Our target was Immunity protein 26 of a polymorphic toxin system from Flavobacteriaceae.

Target sequence: MKSPLNIEIIENNGGGHNDLLFEIPKLIGQQKFDTYYFALAIEPKHGIAEIKNAVARLIDSWNKKQAELKNGQVIYLPIDFSDQYTGCLRVEKKNDLTLSYGFSRREGWRGDPMNPVDYFESITDFNSINEKSITVNQLEFEKCLTEIIEKLKSK

Starting minibinder: MSESDRKIKEMMEDLVADKAEEVDEILNSGNVDKKEDFKHKIEKLLSVKDLFPDIDFSELEAKLEYLKKAIEEALQ

A model of the two together, with the target as the first chain:
Amino acid sequence: MKSPLNIEIIENNGGGHNDLLFEIPKLIGQQKFDTYYFALAIEPKHGIAEIKNAVARLIDSWNKKQAELKNGQVIYLPIDFSDQYTGCLRVEKKNDLTLSYGFSRREGWRGDPMNPVDYFESITDFNSINEKSITVNQLEFEKCLTEIIEKLKSK
Amino acid sequence: MSESDRKIKEMMEDLVADKAEEVDEILNSGNVDKKEDFKHKIEKLLSVKDLFPDIDFSELEAKLEYLKKAIEEALQ
């Protein structure tokens, strides 16, 4: 059974610029994001394992925050950090979770990707990339995020 | 096209144009490190190209190639 969300990190080159492969098969095809802004949040000398742990910590915060959702609430889960925008997953809870993907003009470098409190409830300018959304079971989403965290930490 | 799609498209068009203009100034710089940093910024913007099939990235792609050549020459 294919996971509703896939995250993988491929070591590419020095300087913290590794590939963060991100895919939600029923929503967006595989995207290649940059781990650079995770590297900036860590001490200057860091390896791929430290970057993987930083991404895992972000995904752990996603999981904790989405588990707190009540019906009718919306959160924004940031993942694509850049100097001009942040790519985010919008999660709305009704009975299940409704997911969509889009962008905020919030500059990604100004936040701490490992403590993304400012993103979860405060994005006011989210724009969906294609107005497409999918519904996922919340427990299956939680399991998916947990498996991603474990995978990132074991490699 | 929805209003949200229009806003995102306009944002990306502005970013692409701004980076393309900036390349010329960077190309005239004698600083290889600045060129390398800017190359990475262009590559980041191009990484989302597939999400915007209606935006023309060709000028920025051409300028990226000029920037790569300039870096290569500075390192020789």
């Amino acid at each position: 059974m294919k996971s509703p969300l896939n995250i993988e990190i491929i070591e590419n080159n020095g300087g913290g610029h590794n590939d963060l492969l991100f895919e939600i098969p029923k929503l967006i095809g595989q995207q290649k994001f940059d781990t650079y802004y995770f590297a900036l949040a860590i001490e200057p000398k860091h390896g791929i394992a430290e970057i993987k742990n930083a991404v895992a910590r972000l995904i752990d915060s996603w999981n904790k925050k989405q588990a707190e959702l009540k019906n009718g609430q919306v959160i924004y889960l940031p993942i694509d950090f850049s100097d001009q925008y942040t790519g985010c997953l919008r999660v709305e809870k009704k009975n299940d979770l409704t997911l969509s993907y889009g962008f905020s003009r919030r500059e990604g470098w100004r936040g701490d990707p490992m403590n993304p409190v400012d993103y979860f409830e405060s994005i006011t300018d989210f724009n969906s990339i294609n107005e497409k959304s999918i519904t996922v079971n919340q427990l299956e989403f939680e399991k998916c995020l947990t498996e991603i965290i474990e995978k990132l930490k074991s490699k | 096209m929805s209003e949200s799609d229009r806003k995102i498209k306009e944002m990306m068009e502005d970013l692409v144009a701004d980076k393309a203009e900036e390349v010329d100034e960077i190309l005239n710089s004698g600083n290889v490190d600045k060129k390398e940093d800017f190359k990475h910024k262009i590559e980041k913007l191009l990484s989302v190209k597939d999400l915007f099939p209606d935006i023309d990235f060709s000028e920025l792609e051409a300028k990226l190639e000029y920037l790569k050549k300039a870096i290569e020459e500075a390192l020789q």

Every structure, and the effect of every sequence change, was inferred by computation rather than measured.

## Mutant 1

We begin with L15N, in the binder's first helix. The starting design had no reliable pose, so the leucine's partners were unknown. Against that start, the prediction was far better, and this mutant became the current lead. N15 rested against the target's Q84 and hydrogen-bonded to it through its own backbone. A small polar side chain may suit that polar neighbour, though a backbone bond alone cannot explain the gain.

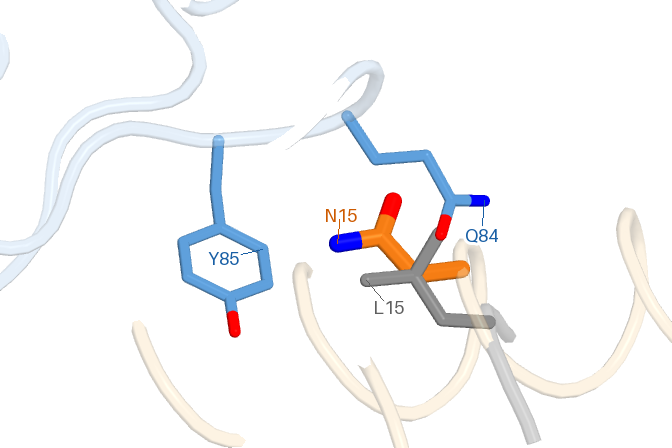
L15N beside the target's Q84 and Y85, with the old side chain gray, the new one orange and target residues blue. In every panel, a dashed line is a polar contact in that particular model; some don't hold up in repeat predictions, and the text doesn't count them.

## Mutant 2

Next came K44F, in helix 2. The lysine lay against the target's Y37, formed a salt bridge with D80 and hydrogen-bonded to Y85. Predicted binding dropped steeply, and no dependable pose remained. Phenylalanine offers neither a charge nor a hydrogen-bond donor, so it probably left D80 without a partner.

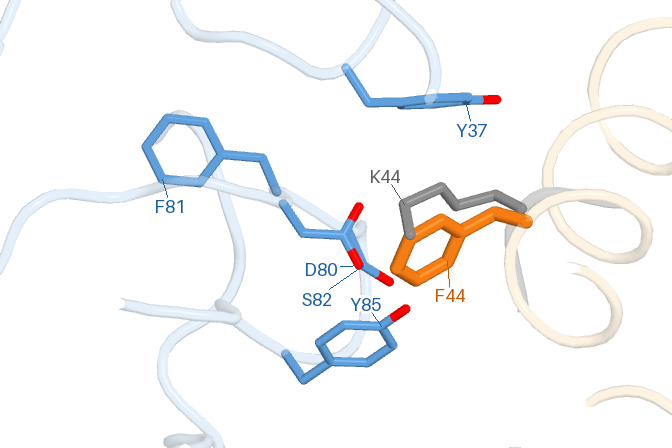
K44F overlaid on the lead's pose, with the target's Y37, D80 and Y85.

## Mutant 3

Now consider H40Y/V48G/L67I/K68R. In helix 2, H40 touched the target's H17, and V48 its F33 and Y85; L67 and K68, in helix 3, had no lasting target contact. Together, these mutations sharply reduced modelled binding, and the pose became uncertain. Glycine removes hydrophobic packing and loosens helices, which makes V48G a suspect, but it was not tested alone.

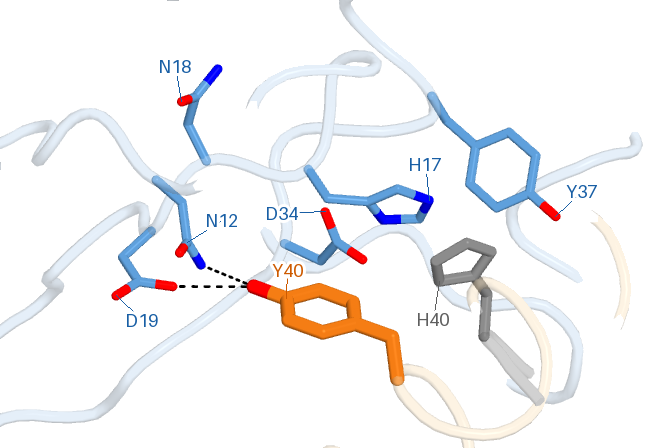
H40Y near the target's H17, D34 and Y37.

## Mutant 4

With D5N we returned to helix 1, where the aspartate hydrogen-bonded to the backbone of the target's N130. The computed verdict was detrimental. Yet N5 kept that bond, added another to N130 and packed against it. The contacts do not explain the loss, and more contacts need not mean a better design.

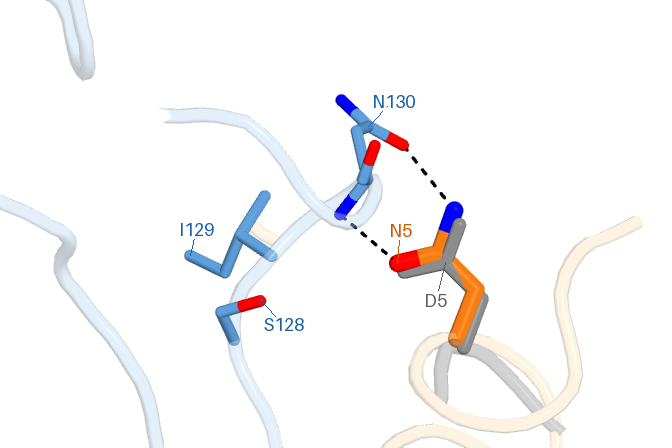
D5N beside the target's S128, I129 and N130.

## Mutant 5

Then came K19Y/K44Q/V48A/L51S. The binder's K19 paired with the target's D83 and touched Q84, K44 paired with D80, and V48 met F33 and Y85. L51 nestled among the target's I28, Q31, F103 and I129. From what the model said, the combination likely diminished binding greatly. No convincing pose emerged, plausibly because positive charges and hydrophobic bulk disappeared together.

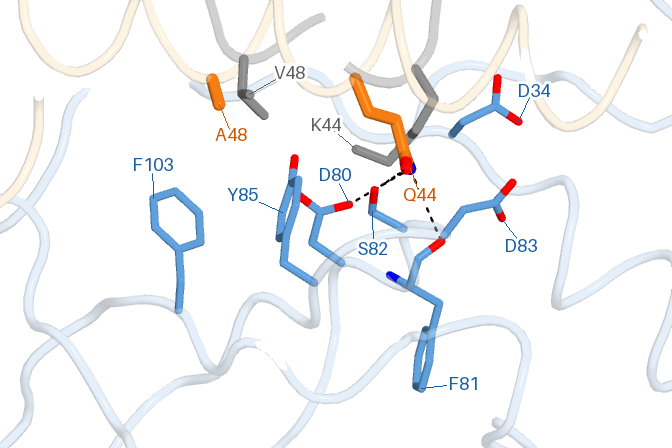
K44Q/V48A with the target's D80, Y85 and F103.

## Mutant 6

In E3K/S4D/I8L/K44E, the binder's E3 had grazed the target's E131, while S4 touched N127 and bonded to the S128 backbone. I8 lay on the target's F103 and N127 through I129, and K44 paired with D80. Compared with the current lead, the prediction was far worse, with no settled pose. A glutamate facing D80 could well be repelled, although the other mutations may have contributed.

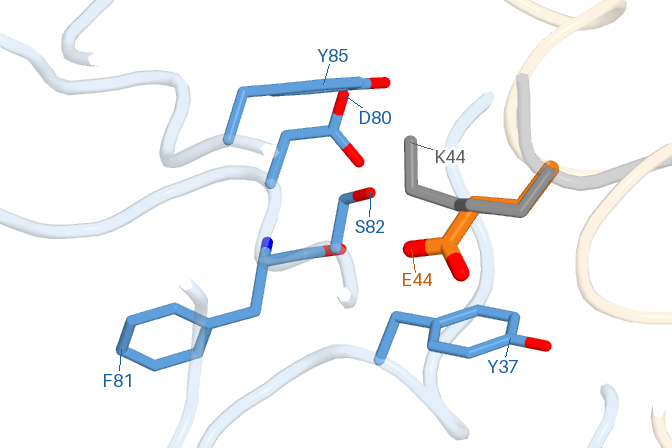
K44E overlaid on the lead's pose, with the target's Y37, D80 and Y85.

## Mutant 7

H40M replaced the helix 2 histidine that leaned on the target's H17. Predicted binding held steady, and the lead stayed unchanged. Methionine leaned on H17 too, suggesting that this contact did not require a ring.

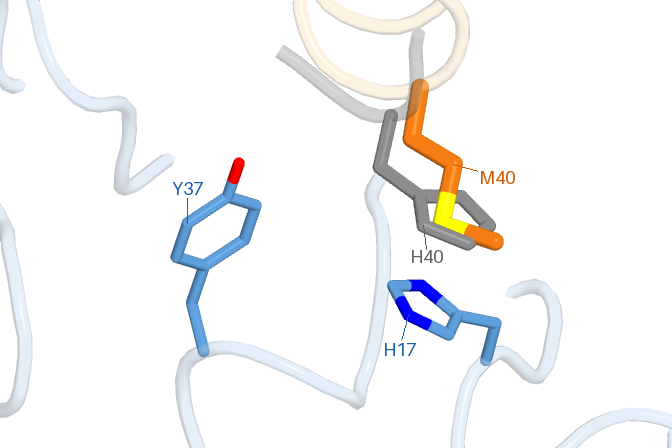
H40M beside the target's H17 and Y37.

## Mutant 8

Next was N15M/E22R/V48P. The binder's N15 engaged the target's Q84, E22 had no consistent partner, and V48 touched F33 and Y85. In this binder, the trio was expected to reduce binding substantially.

The pose shifted. M15 kept the Q84 contacts and reached Y85, while P48 met Y85 and F103. The binder's D18 picked up the target's Q84 and R105, and L51 reached Y101, but S2 lost E131 and I8 lost F103 and S128. Proline may have distorted helix 2, though we cannot separate the causes.

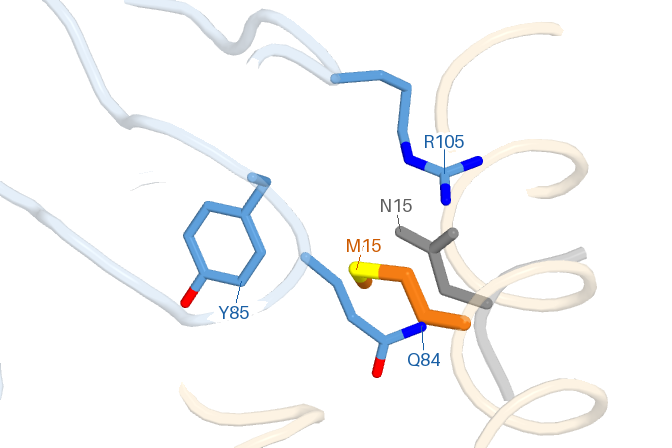
N15M with the target's Q84, Y85 and R105.

## Mutant 9

M11Q/N15K/K44Y involved both helices. The binder's M11 lay across the target's Y85, F103 and R105, while N15 held Q84 and K44 held D80. The model's verdict was strongly detrimental, and it could not place the binder reliably. Putting a polar group on the aromatic patch, adding positive charge near R105 or removing D80's partner could each have hurt.

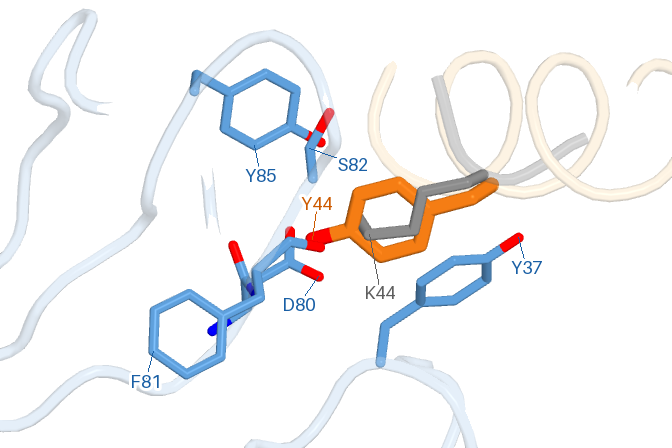
K44Y overlaid on the lead's pose, with the target's Y37, D80 and Y85.

## Mutant 10

Take K7I/M12V/S47N/L51T. In helix 1, K7 touched the target's N127 and M12 its Y85; in helix 2, S47 brushed the target's K32 and L51 sat among I28, Q31, F103 and I129. Going by the prediction, binding likely weakened a great deal, and the pose was unresolved. Valine and threonine are short and branch near the backbone, so they may have fallen short of the hydrophobic surface.

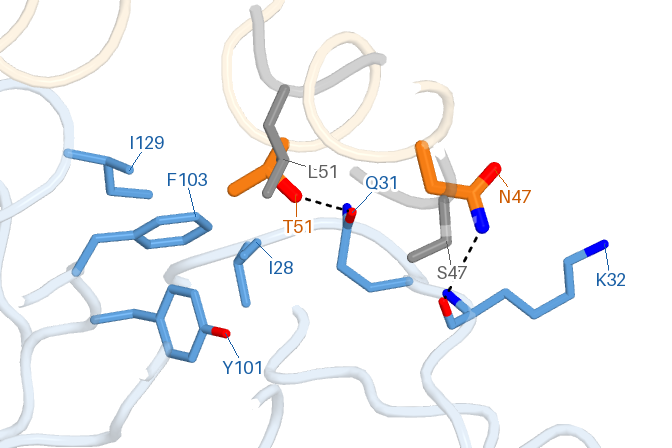
L51T/S47N with the target's I28, K32, F103 and I129.

## Mutant 11

We move to D5G/E10K/K19V/L51E. The binder's D5 bonded to the target's N130, E10 skimmed R105, K19 paired with D83, and L51 occupied the patch around F103. The computed result fell far below the current lead, without a trustworthy pose. Burying glutamate among hydrophobic residues is usually costly, but losing the D83 salt bridge might also have mattered.

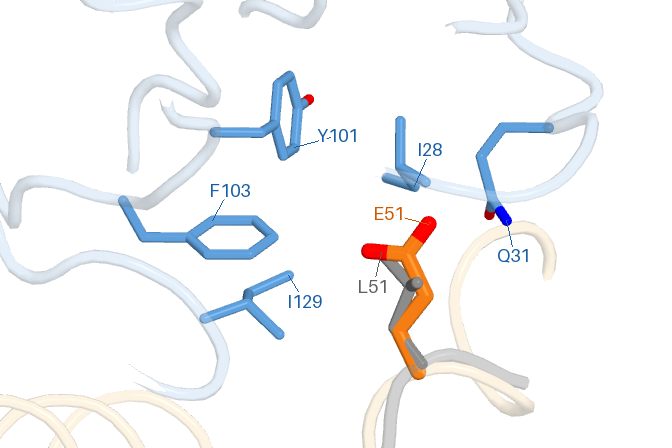
L51E overlaid on the lead's pose, with the target's I28, F103 and I129.

## Mutant 12

In K7S/M11L/D14E/H40Y, the binder's K7 had touched the target's N127, M11 had covered Y85, F103 and R105, D14 had formed a salt bridge with R105, and H40 had met H17. Modelled binding plunged, and no stable placement was found. Perhaps leucine fitted less well than flexible methionine, or tyrosine crowded position 40; the cause remained open.

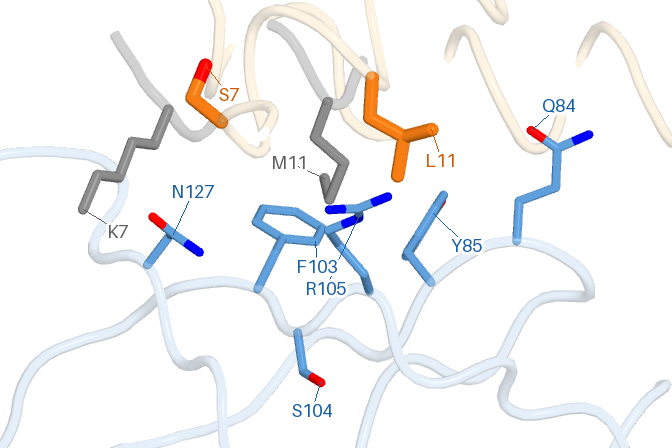
M11L/K7S with the target's Y85, F103, R105 and N127.

## Mutant 13

I8Y/N15S/D18Q stayed within helix 1. I8 sat against the target's F103 and N127 through I129, N15 engaged Q84, and D18 only just reached Q84. These mutations greatly reduced predicted binding and left the pose in doubt. Tyrosine may have been too large for position 8, though the change at N15 clouds that reading.

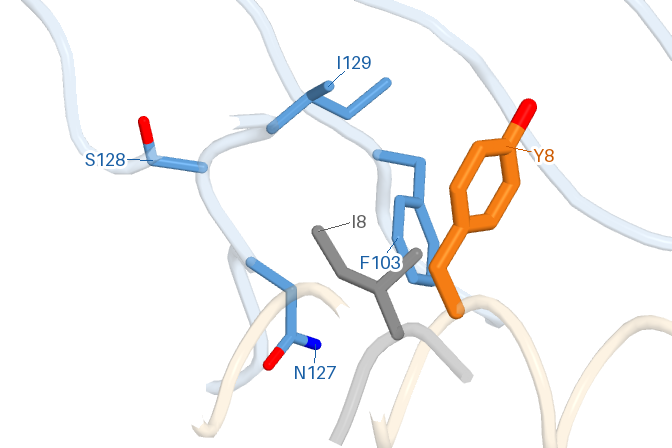
I8Y with the target's F103, N127, S128 and I129.

## Mutant 14

Then came D5N/M12F/D50N. The binder's D5 bonded to the target's N130 backbone, M12 touched Y85, and D50, in helix 2, had no regular partner. The computed verdict was beneficial, and this mutant became the current lead.

F12 now spanned the target's Y85 and F103, N5 added a hydrogen bond to N130, and N50 still had no partner. Elsewhere, the binder's D37 bonded to the target's H17 and Y36, while I8 lost S128 and K44 lost Y37. Aromatic packing by F12 is an attractive explanation, since D5N alone had hurt, but M12F was not isolated.

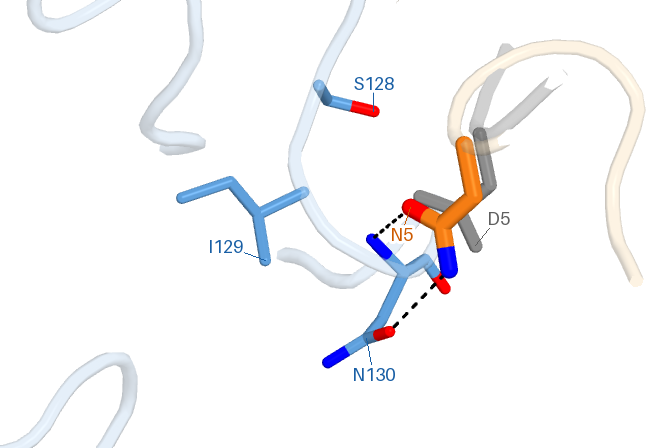
D5N near the target's S128, I129 and N130.

## Mutant 15

Next we had I8L/D14E/H40N/F52L. The binder's I8 touched the target's F103, N127 and I129, D14 paired with R105, and H40 met H17. F52, in the loop after helix 2, rested on the target's F103 and I129. By the model's account, the set likely enhanced binding, and it was carried forward as the current lead.

L8 and E14 kept their partners, N40 let go of H17, and L52 retained only I129. The binder's S4 gained a backbone bond to the target's E131, L51 reached Y101 and D54 bonded to N130, while D37 lost its bonds. The helices may have seated more comfortably, but no single mutation earns the credit. Notice that I8L and D14E had both appeared in much poorer mutants.

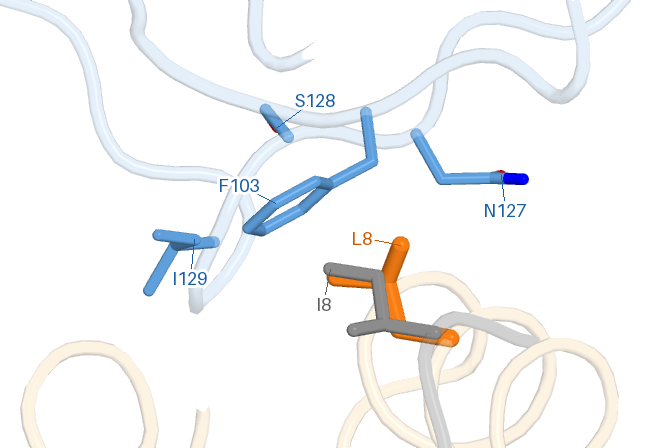
I8L among the target's F103, N127, S128 and I129.

## Mutant 16

Consider S4A/F12W/D18Y/D37S. The binder's S4 bonded to the target's S128 and E131, F12 covered Y85 and F103, D18 grazed Q84, and D37 had no persistent contact. Relative to the current lead, the prediction was much worse.

A4 lost its hydrogen bonds, W12 kept the aromatic partners, Y18 lay on Q84, and S37 bonded to H17. The binder's K19 also slipped off the target's Q84, and D54 off N130. The missing serine hydroxyl or the bulkier tryptophan may have unsettled the fit.

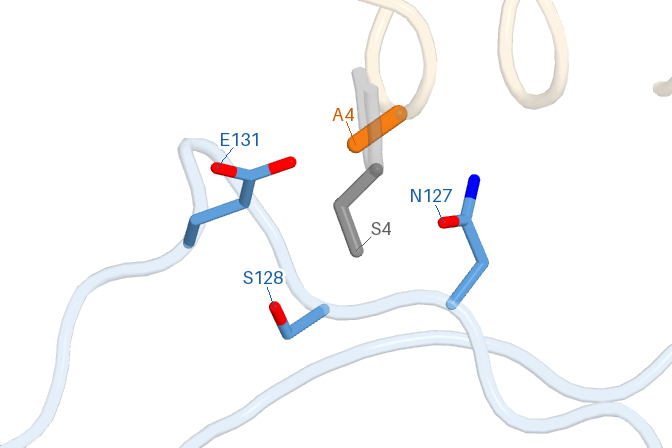
S4A beside the target's N127, S128 and E131.

## Mutant 17

K41R changed a helix 2 lysine that packed against the target's D83 and formed a salt bridge with it. Predicted binding stayed level, so the lead was retained. Arginine kept both interactions, with small rearrangements around the target's S82, Q84 and Y85. Either positive side chain apparently served.

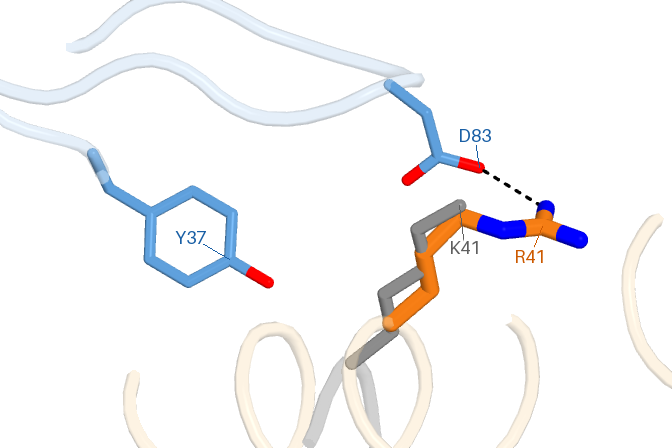
K41R with the target's Y37 and D83.

## Mutant 18

F12I replaced the binder's ring lying on the target's Y85 and F103. This mutation markedly reduced modelled binding. I12 made no lasting target contact; the binder's N15 lost its bond to Q84, K19 its packing there, and D54 its bond to N130. Hydrophobicity alone seemed insufficient, and position 12 probably needed reach and the right shape.

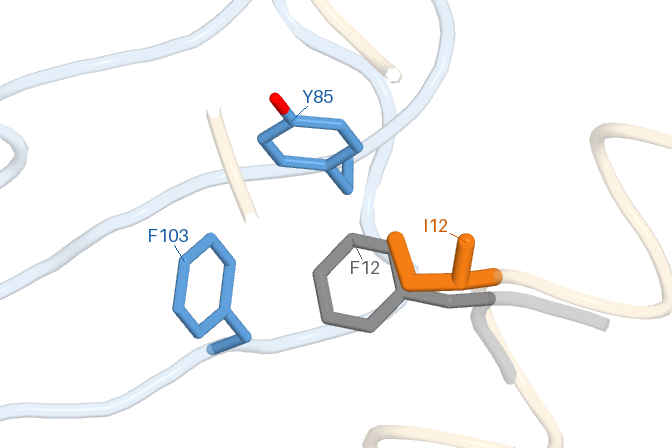
F12I facing the target's Y85 and F103.

## Mutant 19

N40H put histidine back where the binder's asparagine had no steady partner. The computed verdict was inconsequential, and the lead stood. H40 again touched the target's H17, and the binder's N50 gained a backbone bond to Q31. The H17 contact therefore appeared dispensable.

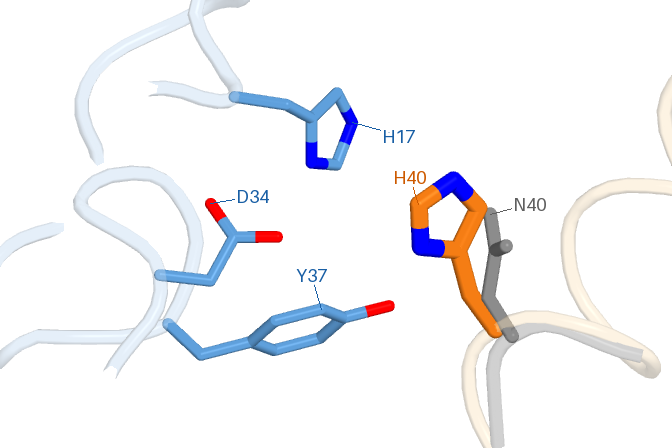
N40H near the target's H17, D34 and Y37.

## What this target wants

The best design was mutant 15, carrying D5N/I8L/M12F/D14E/L15N/H40N/D50N/F52L. It was predicted to be far better than the start, with a confidently modelled interface.

Final sequence: MSESNRKLKEMFEENVADKAEEVDEILNSGNVDKKEDFKNKIEKLLSVKNLLPDIDFSELEAKLEYLKKAIEEALQ

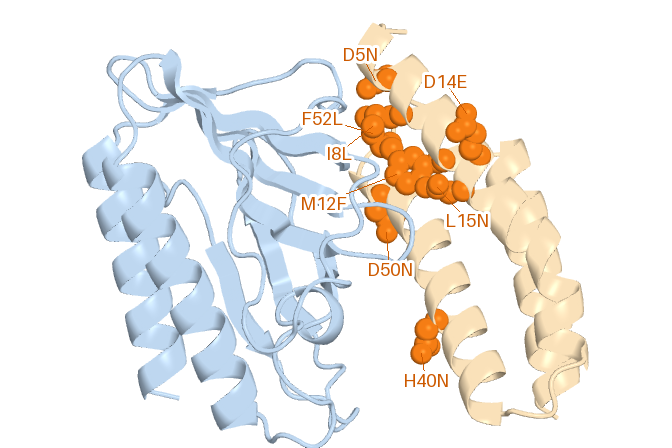
The final complex, with the target pale blue, the binder pale orange and side chains that differ from the start as orange spheres.

The predictions favored a hydrophobic centre, with the binder's L8, M11, F12, L51 and L52 covering the target's Y85, F103, I129 and their neighbours. Phenylalanine at position 12 clearly beat isoleucine. Mutants with polar residues at 11 or 51, tyrosine at 8, or glycine, alanine or proline at 48 fared badly, though always alongside other mutations.

Around that centre, the predictions favored complementary charges: the binder's K44 for the target's D80, K19 and a lysine or arginine at 41 for D83, and an acid at 14 for R105. Every mutant lacking K44 lost its pose. Asparagine at 15, beside the target's Q84, was far preferable to leucine, and the binder's S4, N5 and D54 supplied hydrogen bonds along the target's S128 to E131 loop, although N5 alone had not helped. Position 40 accepted histidine, methionine or asparagine. Above all, the predictions argued against removing the charge at 44 or shortening the side chain at 12.